The binder covered a surface made of acidic and hydrophobic strand residues, a short loop and a largely basic helical face on a DUF1292 domain-containing protein from Lachnospiraceae. All structures and binding outcomes here were predicted by computer, and none was measured.

Target sequence: MTLIELQKRLSTENHIIGSLQVECGKRTEVPDIIGIYEENGVFYVYDTNDRGGVVILDEGAEEEMTEALYRRVLKVEKRYLKKRNNI

Starting antibody Fv: VH: QVQLVQSGAEVKKPGSSVKVSCKASGGNFNVLASSWVRQAPGQGLEYLGWISLPYGLTKYNEKFKGRVTITADKSTSTAYMELSSLRSEDTAVYYCARLILYGTRILSLGKYWGQGTMVTVSS VL: DVVMTQSPLSLPVTLGQPASISCRSSQSLLDSDGDTYLYWFQQRPGQSPRRLIYKASIRSSGVPDRFSGSGSGTDFTLKISRVEAEDVGVYYCMQAIQMILTFGQGTKLEIK

Modelled complex:
Amino acid sequence: MTLIELQKRLSTENHIIGSLQVECGKRTEVPDIIGIYEENGVFYVYDTNDRGGVVILDEGAEEEMTEALYRRVLKVEKRYLKKRNNI
Amino acid sequence: QVQLVQSGAEVKKPGSSVKVSCKASGGNFNVLASSWVRQAPGQGLEYLGWISLPYGLTKYNEKFKGRVTITADKSTSTAYMELSSLRSEDTAVYYCARLILYGTRILSLGKYWGQGTMVTVSS
Amino acid sequence: DVVMTQSPLSLPVTLGQPASISCRSSQSLLDSDGDTYLYWFQQRPGQSPRRLIYKASIRSSGVPDRFSGSGSGTDFTLKISRVEAEDVGVYYCMQAIQMILTFGQGTKLEIK
Repeated sequence: MTLIELQKRLSTENHIIGSLQVECGKRTEVPDIIGIYEENGVFYVYDTNDRGGVVILDEGAEEEMTEALYRRVLKVEKRYLKKRNNI
Repeated sequence: QVQLVQSGAEVKKPGSSVKVSCKASGGNFNVLASSWVRQAPGQGLEYLGWISLPYGLTKYNEKFKGRVTITADKSTSTAYMELSSLRSEDTAVYYCARLILYGTRILSLGKYWGQGTMVTVSS
Repeated sequence: DVVMTQSPLSLPVTLGQPASISCRSSQSLLDSDGDTYLYWFQQRPGQSPRRLIYKASIRSSGVPDRFSGSGSGTDFTLKISRVEAEDVGVYYCMQAIQMILTFGQGTKLEIK
């Protein structure tokens, strides 16, 4: 999918991922972010930690990296829902 | 499009050293790691080690016992692998490959490879 | 170190037929993050390795859907649903759960 399509899907799908926010299109050091951005013709999936650091999780073409970010959002939601149900 | 272009084939004598280069284009070389793999003729793949550019860390396969040195030049987007005290069994194709690390954990490997560099060690 | 064991080491296959390659690790490749750090590579004659599958089951971009990876823990399988002439080469599994990567011995796929 494209970056615009990803942003639209995430804005219309109500994923339960706690305080985590998804950033489509820019690199940021704000804590609790999972995001995607482009640099020099390559897309990067990243997250941020409690200390404001950026951790690169994957690199590649737009279609592949938008799918990778989406899968990671689903994985975070699965962990969050499992934690809530296993109390 | 990440591209990795390696230096040309080399013929070396036993006891000498070889330094293979791997120049990256596309993306950002400085936020990732570079790794090295070799393949002797007719044999399988063997891992040498990696260098992490964000953290300035290296890790080597202990089989090589300090004969391998992996370095990088951020300004030219180039990684280097040097193998010293060459032996005939070091005859192999040497590959660089892109690697994504989080601390010491490997998150992603093997999407981008160099074309390989043949190193022949003979008298 | 994690030992990776492939079988078979030689795999002659008739065009259009399925193929299956087994890989076993000496320890679990499942990480606490919920991902399984098992990779499959294809090396065609005279070429660099090409990543087919990562995280045990995810196809890399541009890899045909006739390739699939499955398995968990220590037992993994690469399947080709219909072998084509371009599939000739050597297939490697690899673990990335440790800082030093290890490969299986390779499986040479040939058309008979």

Residues were numbered sequentially along each chain. Heavy-chain CDR-H1 lay against target Glu39, Asn40 and Tyr44, CDR-H3 covered the target strand from Val55 to Glu59, and the light chain faced target Glu64, Arg71 and Lys75. Each step was made from the reference, meaning the best design so far.

In step 1, the variant with heavy-chain Asn28Asp and Ile100Trp looked like a far worse binder than the reference in the prediction. Asn28 had hydrogen-bonded to target Glu39, and Ile100 had rested on target Leu57, Asp58 and Glu59. The variant could not be placed reliably. Charge repulsion and crowding by the indole were both plausible causes.

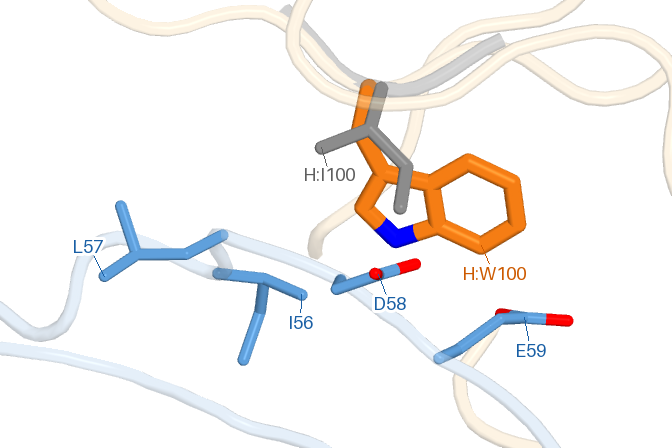
Heavy-chain Ile100Trp, with the old side chain in gray, the new one in orange and target Ile56, Leu57, Asp58 and Glu59 in blue. Here and below, any dashes link polar atoms that lie close in one sampled model; only those that persist from model to model count as bonds in the text.

Step 2 modeled heavy-chain Tyr112Pro with light-chain Ser61Asp, which appeared to impair binding severely. Tyr112 had lain against target Glu59, and Ser61 had made a backbone hydrogen bond with target Glu64. No dependable pose emerged. Proline may have distorted the base of CDR-H3, or aspartate may have been repelled by Glu64.

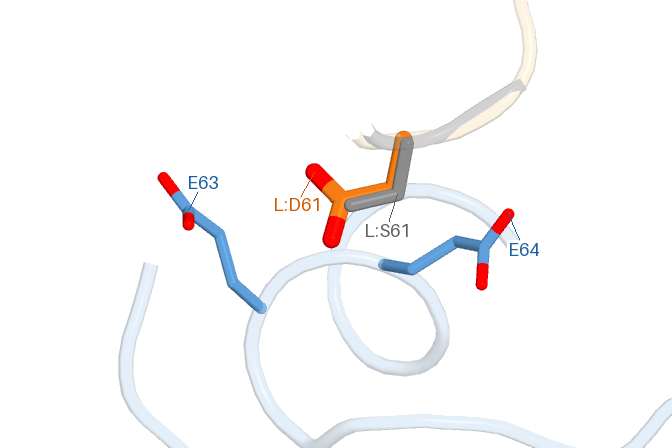
Light-chain Ser61Asp near target Glu63 and Glu64, with the variant laid onto the earlier design's pose.

Where heavy-chain Leu107Met and light-chain Tyr54Lys were made in step 3, predicted affinity was roughly preserved. Methionine only grazed target Leu57, against which leucine had packed. Lysine traded the tyrosine's hydrogen bond to target Arg71 for salt bridges with target Asp58 and Glu64. Gains and losses may have cancelled, and neither substitution was kept.

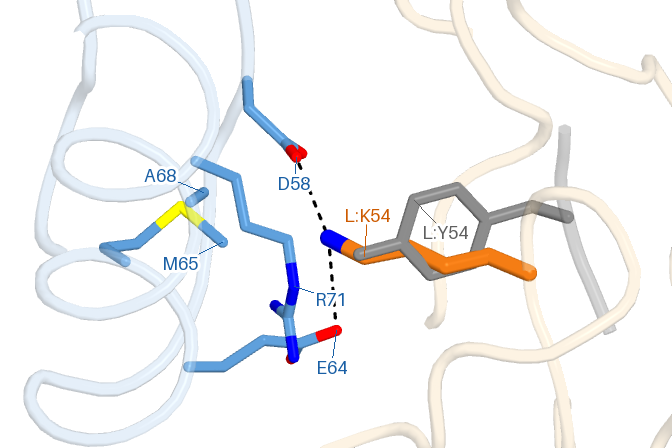
Light-chain Tyr54Lys with target Asp58, Glu64, Met65, Ala68 and Arg71.

Introduced in step 4, heavy-chain Ser108Val and Leu109Ala gave an improved predicted affinity. Serine had only brushed target Leu57 and Asp58, whereas valine settled against Asp58. Position 109 had no steady target contact either way. Heavy-chain Leu32 gained packing on target Tyr44, although light-chain Arg51 lost its salt bridge to target Glu64. Valine may have covered the strand better, but its effect was not isolated. Both substitutions entered the reference.

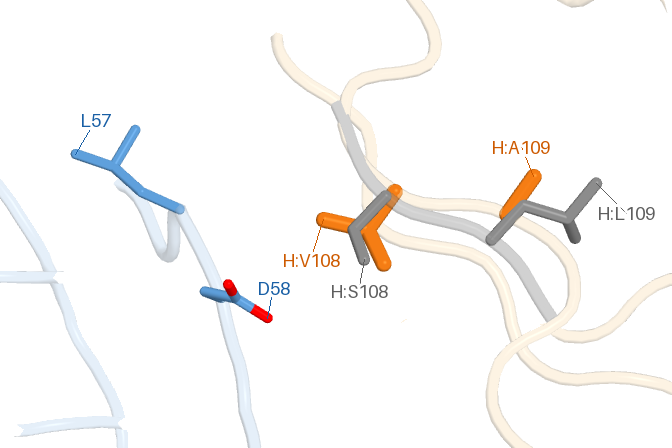
Heavy-chain Ser108Val and Leu109Ala with target Leu57 and Asp58.

Step 5 evaluated heavy-chain Gly27Tyr, and the result was predicted to be a far looser binder than the reference. Glycine had made backbone hydrogen bonds with target Asn40. Tyrosine lost these and scarcely reached target Tyr44, while heavy-chain Asn28 lost its hold on target Glu39 and Tyr44. This close approach probably depended on glycine's small size or backbone freedom.

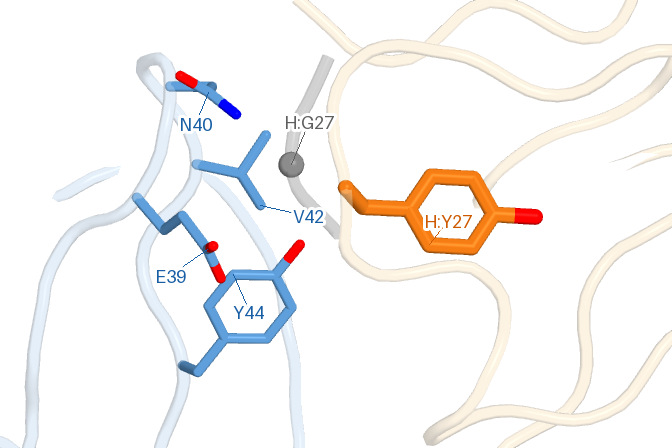
Heavy-chain Gly27Tyr with target Glu39, Asn40, Val42 and Tyr44.

Under heavy-chain Tyr112Asn and light-chain Asp33Arg, in step 6, interaction with the target was predicted to be strongly disfavored. Tyr112 had covered target Glu59, and Asp33 had lightly touched target Lys75 and Arg79. The new pose was too uncertain to read. Either losing the ring or bringing a positive charge to a basic patch could have been responsible.

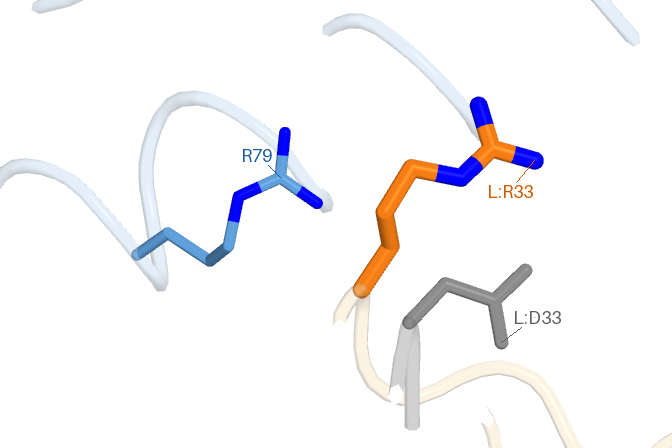
Light-chain Asp33Arg with target Arg79.

In step 7, the heavy-chain Leu32Ile variant looked like a better binder than the reference in the model. Leucine had packed against target Tyr44 and Glu59, while isoleucine only skimmed Glu59. Heavy-chain Val31 and Arg98 picked up packing on those two residues respectively, and heavy-chain Ile100 lost it on target Asp58. The beta-branched side chain may have helped its neighbors settle, though the contacts did not clearly explain the gain. Ile32 was carried forward.

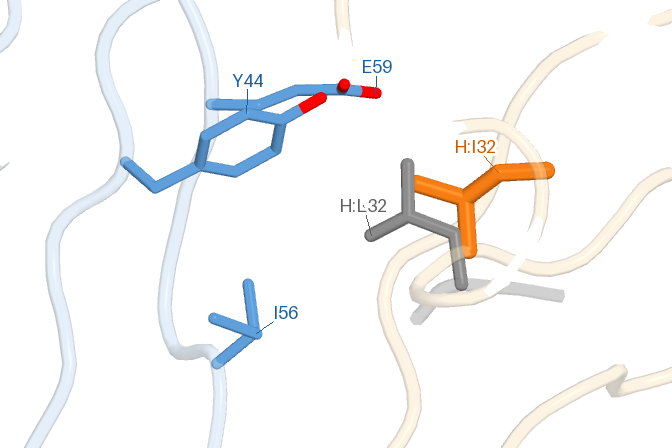
Heavy-chain Leu32Ile with target Tyr44, Ile56 and Glu59.

What was modeled in step 8 was heavy-chain Lys111Gln, and it appeared to leave binding about unchanged. Lysine had formed salt bridges with target Asp58 and Glu64 and a hydrogen bond to the backbone of target Glu59. Glutamine made only glancing contact. Heavy-chain Ile100 regained Asp58 and light-chain Tyr54 hydrogen-bonded to Glu64, perhaps compensating. The reference retained lysine.

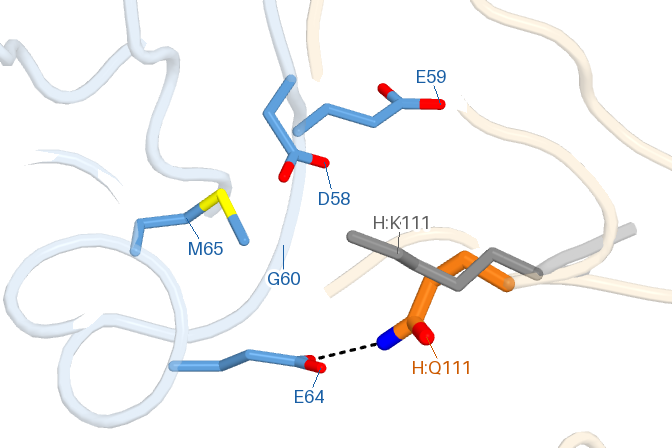
Heavy-chain Lys111Gln with target Asp58, Glu59, Gly60, Glu64 and Met65.

With heavy-chain Ile100His in step 9, computed affinity fell steeply. Isoleucine had lain across target Ile56, Leu57 and Glu59. Histidine exchanged Ile56 for target Asp58 and added a hydrogen bond to Glu59, but heavy-chain Gly27 lost its bonds to target Asn40. The polar ring seemed to shift the heavy chain, at a cost the new bond could not repay.

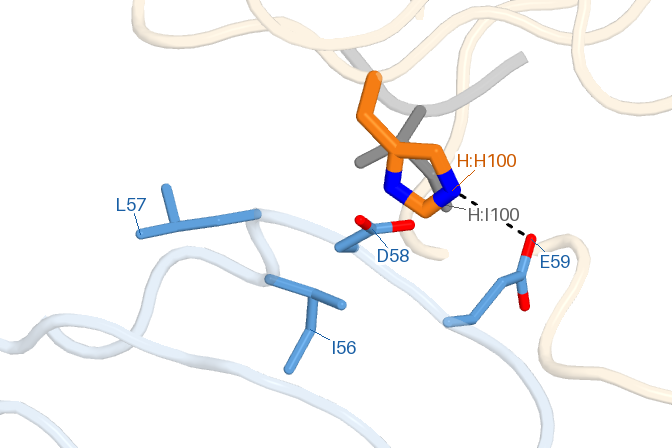
Heavy-chain Ile100His with target Ile56, Leu57, Asp58 and Glu59.

Introduced together in step 10, heavy-chain Asn28Tyr and Tyr102Phe left predicted affinity badly compromised. Tyr28 kept the asparagine's contacts with target Glu39 and Tyr44 and also reached target Tyr37. Phe102 sat on target Val55 as tyrosine had. However, heavy-chain Gly27 again lost its bonds to target Asn40. Bulk at position 28 may have displaced the loop, although a cost from the missing hydroxyl at 102 could not be excluded.

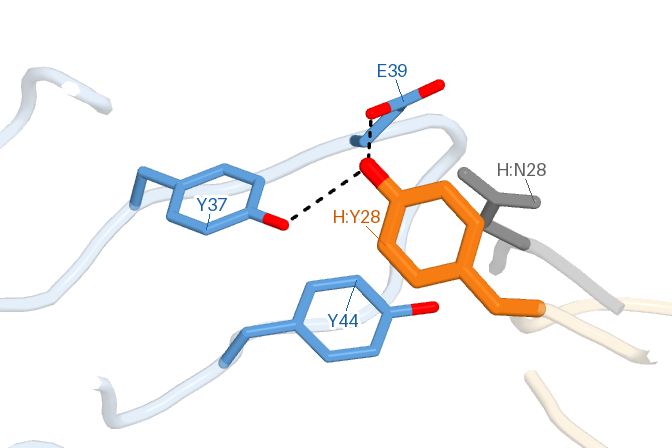
Heavy-chain Asn28Tyr with target Tyr37, Glu39 and Tyr44.

Step 11 evaluated light-chain Gly34Glu and Tyr37Gln, and the result was a tighter predicted binder than the reference. Glycine had hardly met target Lys75, whereas glutamate formed a salt bridge with target Arg79. Light-chain Asp33 gained bridges to target Arg72 and Arg79, while heavy-chain Lys111 lost its bridge to target Asp58. Light-chain position 37 made no lasting contact before or after. Better charge matching with the helix was a likely explanation, though the substitutions were not separated. Both joined the reference.

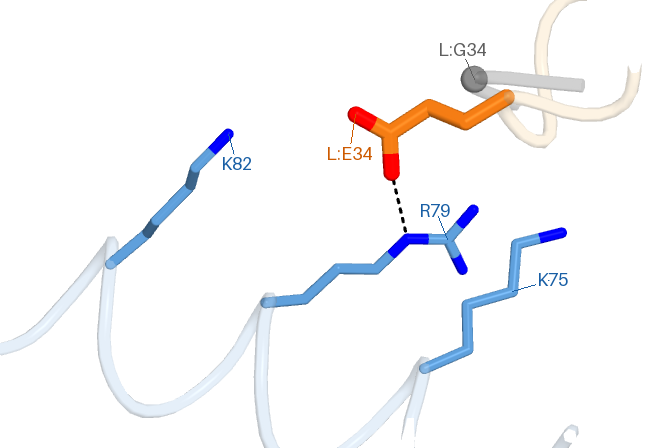
Light-chain Gly34Glu with target Lys75, Arg79 and Lys82.

Under light-chain Glu34Gln and Tyr54Gln, in step 12, the modeled interaction was disfavored. Gln34 lacked the salt bridge to target Arg79, and Gln54 lacked the hydrogen bond to target Arg71. Light-chain Asp33 also lost its bridges to target Arg72 and Lys75. This fitted a preference for negative charge at position 34, although removing the tyrosine may have contributed.

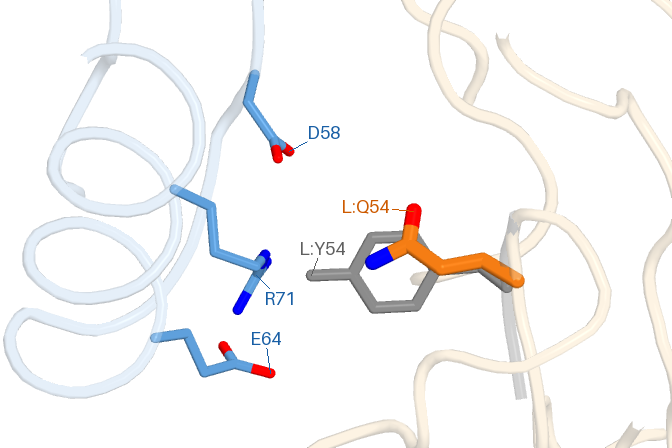
Light-chain Tyr54Gln with target Asp58, Glu64 and Arg71.

In step 13, the variant with heavy-chain Tyr112Trp and light-chain Asp33Leu looked, as computed, like a worse binder than the reference. Tryptophan stayed on target Glu59 and extended to target Gly60. Leucine kept the backbone hydrogen bonds but gave up the aspartate's salt bridges to target Arg72, Lys75 and Arg79. The lost charge probably mattered, but heavy-chain Val2 also left target Val42.

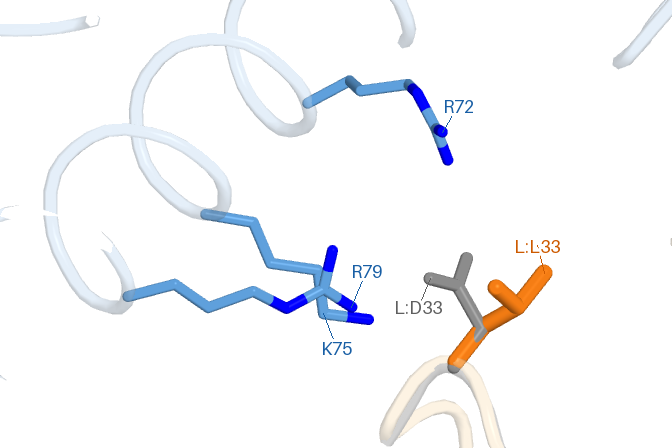
Light-chain Asp33Leu with target Arg72, Lys75 and Arg79.

Step 14 modeled heavy-chain Arg98Tyr, which appeared to impair binding greatly. Tyrosine replaced the salt bridge to target Glu59 with a neutral hydrogen bond and packing. Heavy-chain Gln1, Val2 and Gly27 lost contacts with target Gly41, Val42 and Asn40 respectively. The charge pair may therefore have helped position the heavy chain against the target loop.

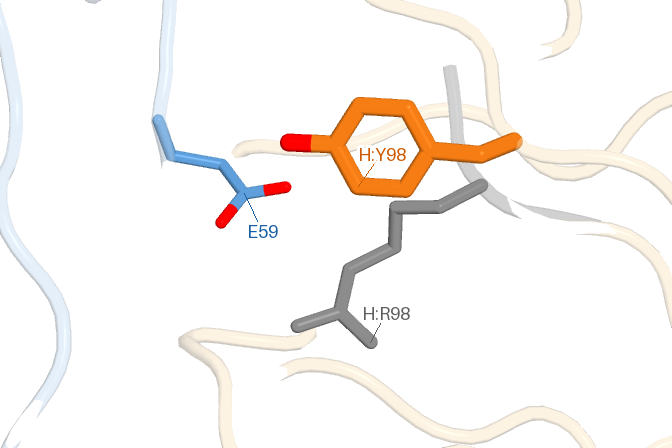
Heavy-chain Arg98Tyr with target Glu59.

Where heavy-chain Gly27Gln and light-chain Ser61Thr were made in step 15, predicted affinity dropped sharply. Glutamine leaned on target Glu39 but lost the backbone bonds to target Asn40, and heavy-chain Asn28 came away from Glu39. Threonine hydrogen-bonded to target Glu64 in place of the serine's backbone bond and packing. The resemblance to step 5 pointed to position 27, without clearing the threonine.

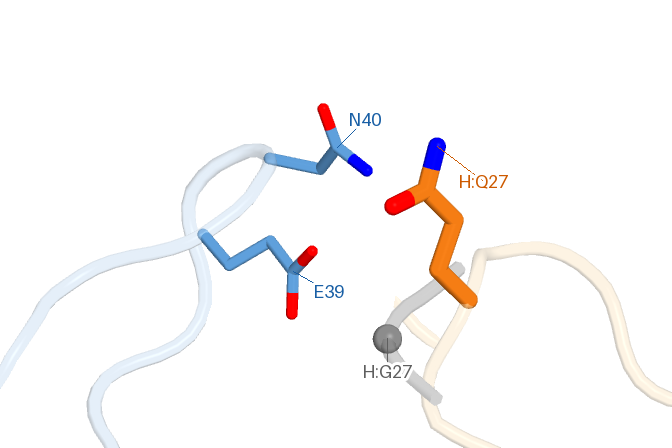
Heavy-chain Gly27Gln near target Glu39 and Asn40, with the old binder laid onto the new pose.

The best design overall was the reference from step 11, predicted to bind far better than the start. It carried heavy-chain Leu32Ile, Ser108Val and Leu109Ala, and light-chain Gly34Glu and Tyr37Gln.

Final sequence: VH: QVQLVQSGAEVKKPGSSVKVSCKASGGNFNVIASSWVRQAPGQGLEYLGWISLPYGLTKYNEKFKGRVTITADKSTSTAYMELSSLRSEDTAVYYCARLILYGTRILVAGKYWGQGTMVTVSS VL: DVVMTQSPLSLPVTLGQPASISCRSSQSLLDSDEDTQLYWFQQRPGQSPRRLIYKASIRSSGVPDRFSGSGSGTDFTLKISRVEAEDVGVYYCMQAIQMILTFGQGTKLEIK

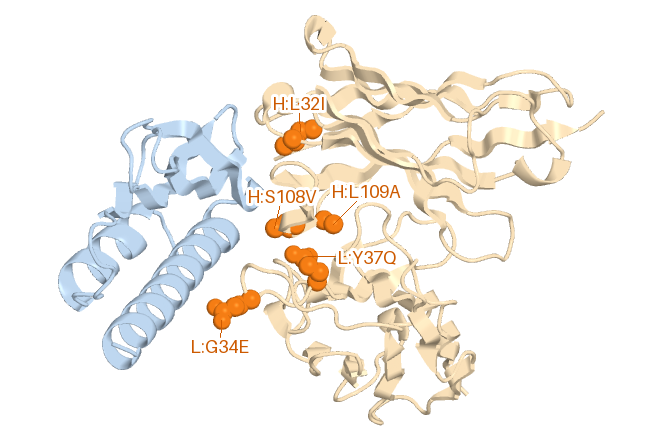
The whole final complex, with the target in pale blue, the binder in pale orange and the side chains that differ from the start as orange spheres.

Taken together, the predictions favored a binder that met each part of this surface with its own chemistry. Around target Glu39 and Asn40, they favored a close backbone approach, with glycine at heavy-chain 27 and a compact, neutral asparagine at 28. Every variant seen to lose the Asn40 bonds fared far worse. Nearby, isoleucine was preferred to leucine at heavy-chain 32.

Along the target strand from Val55 to Glu59, they favored aliphatic packing from heavy-chain Ile100 and a positive charge from heavy-chain Arg98. Heavy-chain Val108, Ala109 and Tyr112 were also preferred, on evidence from paired substitutions only, while the charge of heavy-chain Lys111 appeared dispensable. Opposite target Arg72, Lys75 and Arg79, the favored design had acidic side chains at light-chain 33, 34 and 35, of which the first two were tested, always alongside another substitution.

The predictions argued against added bulk at heavy-chain 27 or 28, aromatic rings at heavy-chain 98 or 100, removing acids from CDR-L1, and placing like charges face to face. New local contacts did not make up for pulling the heavy chain off the target loop.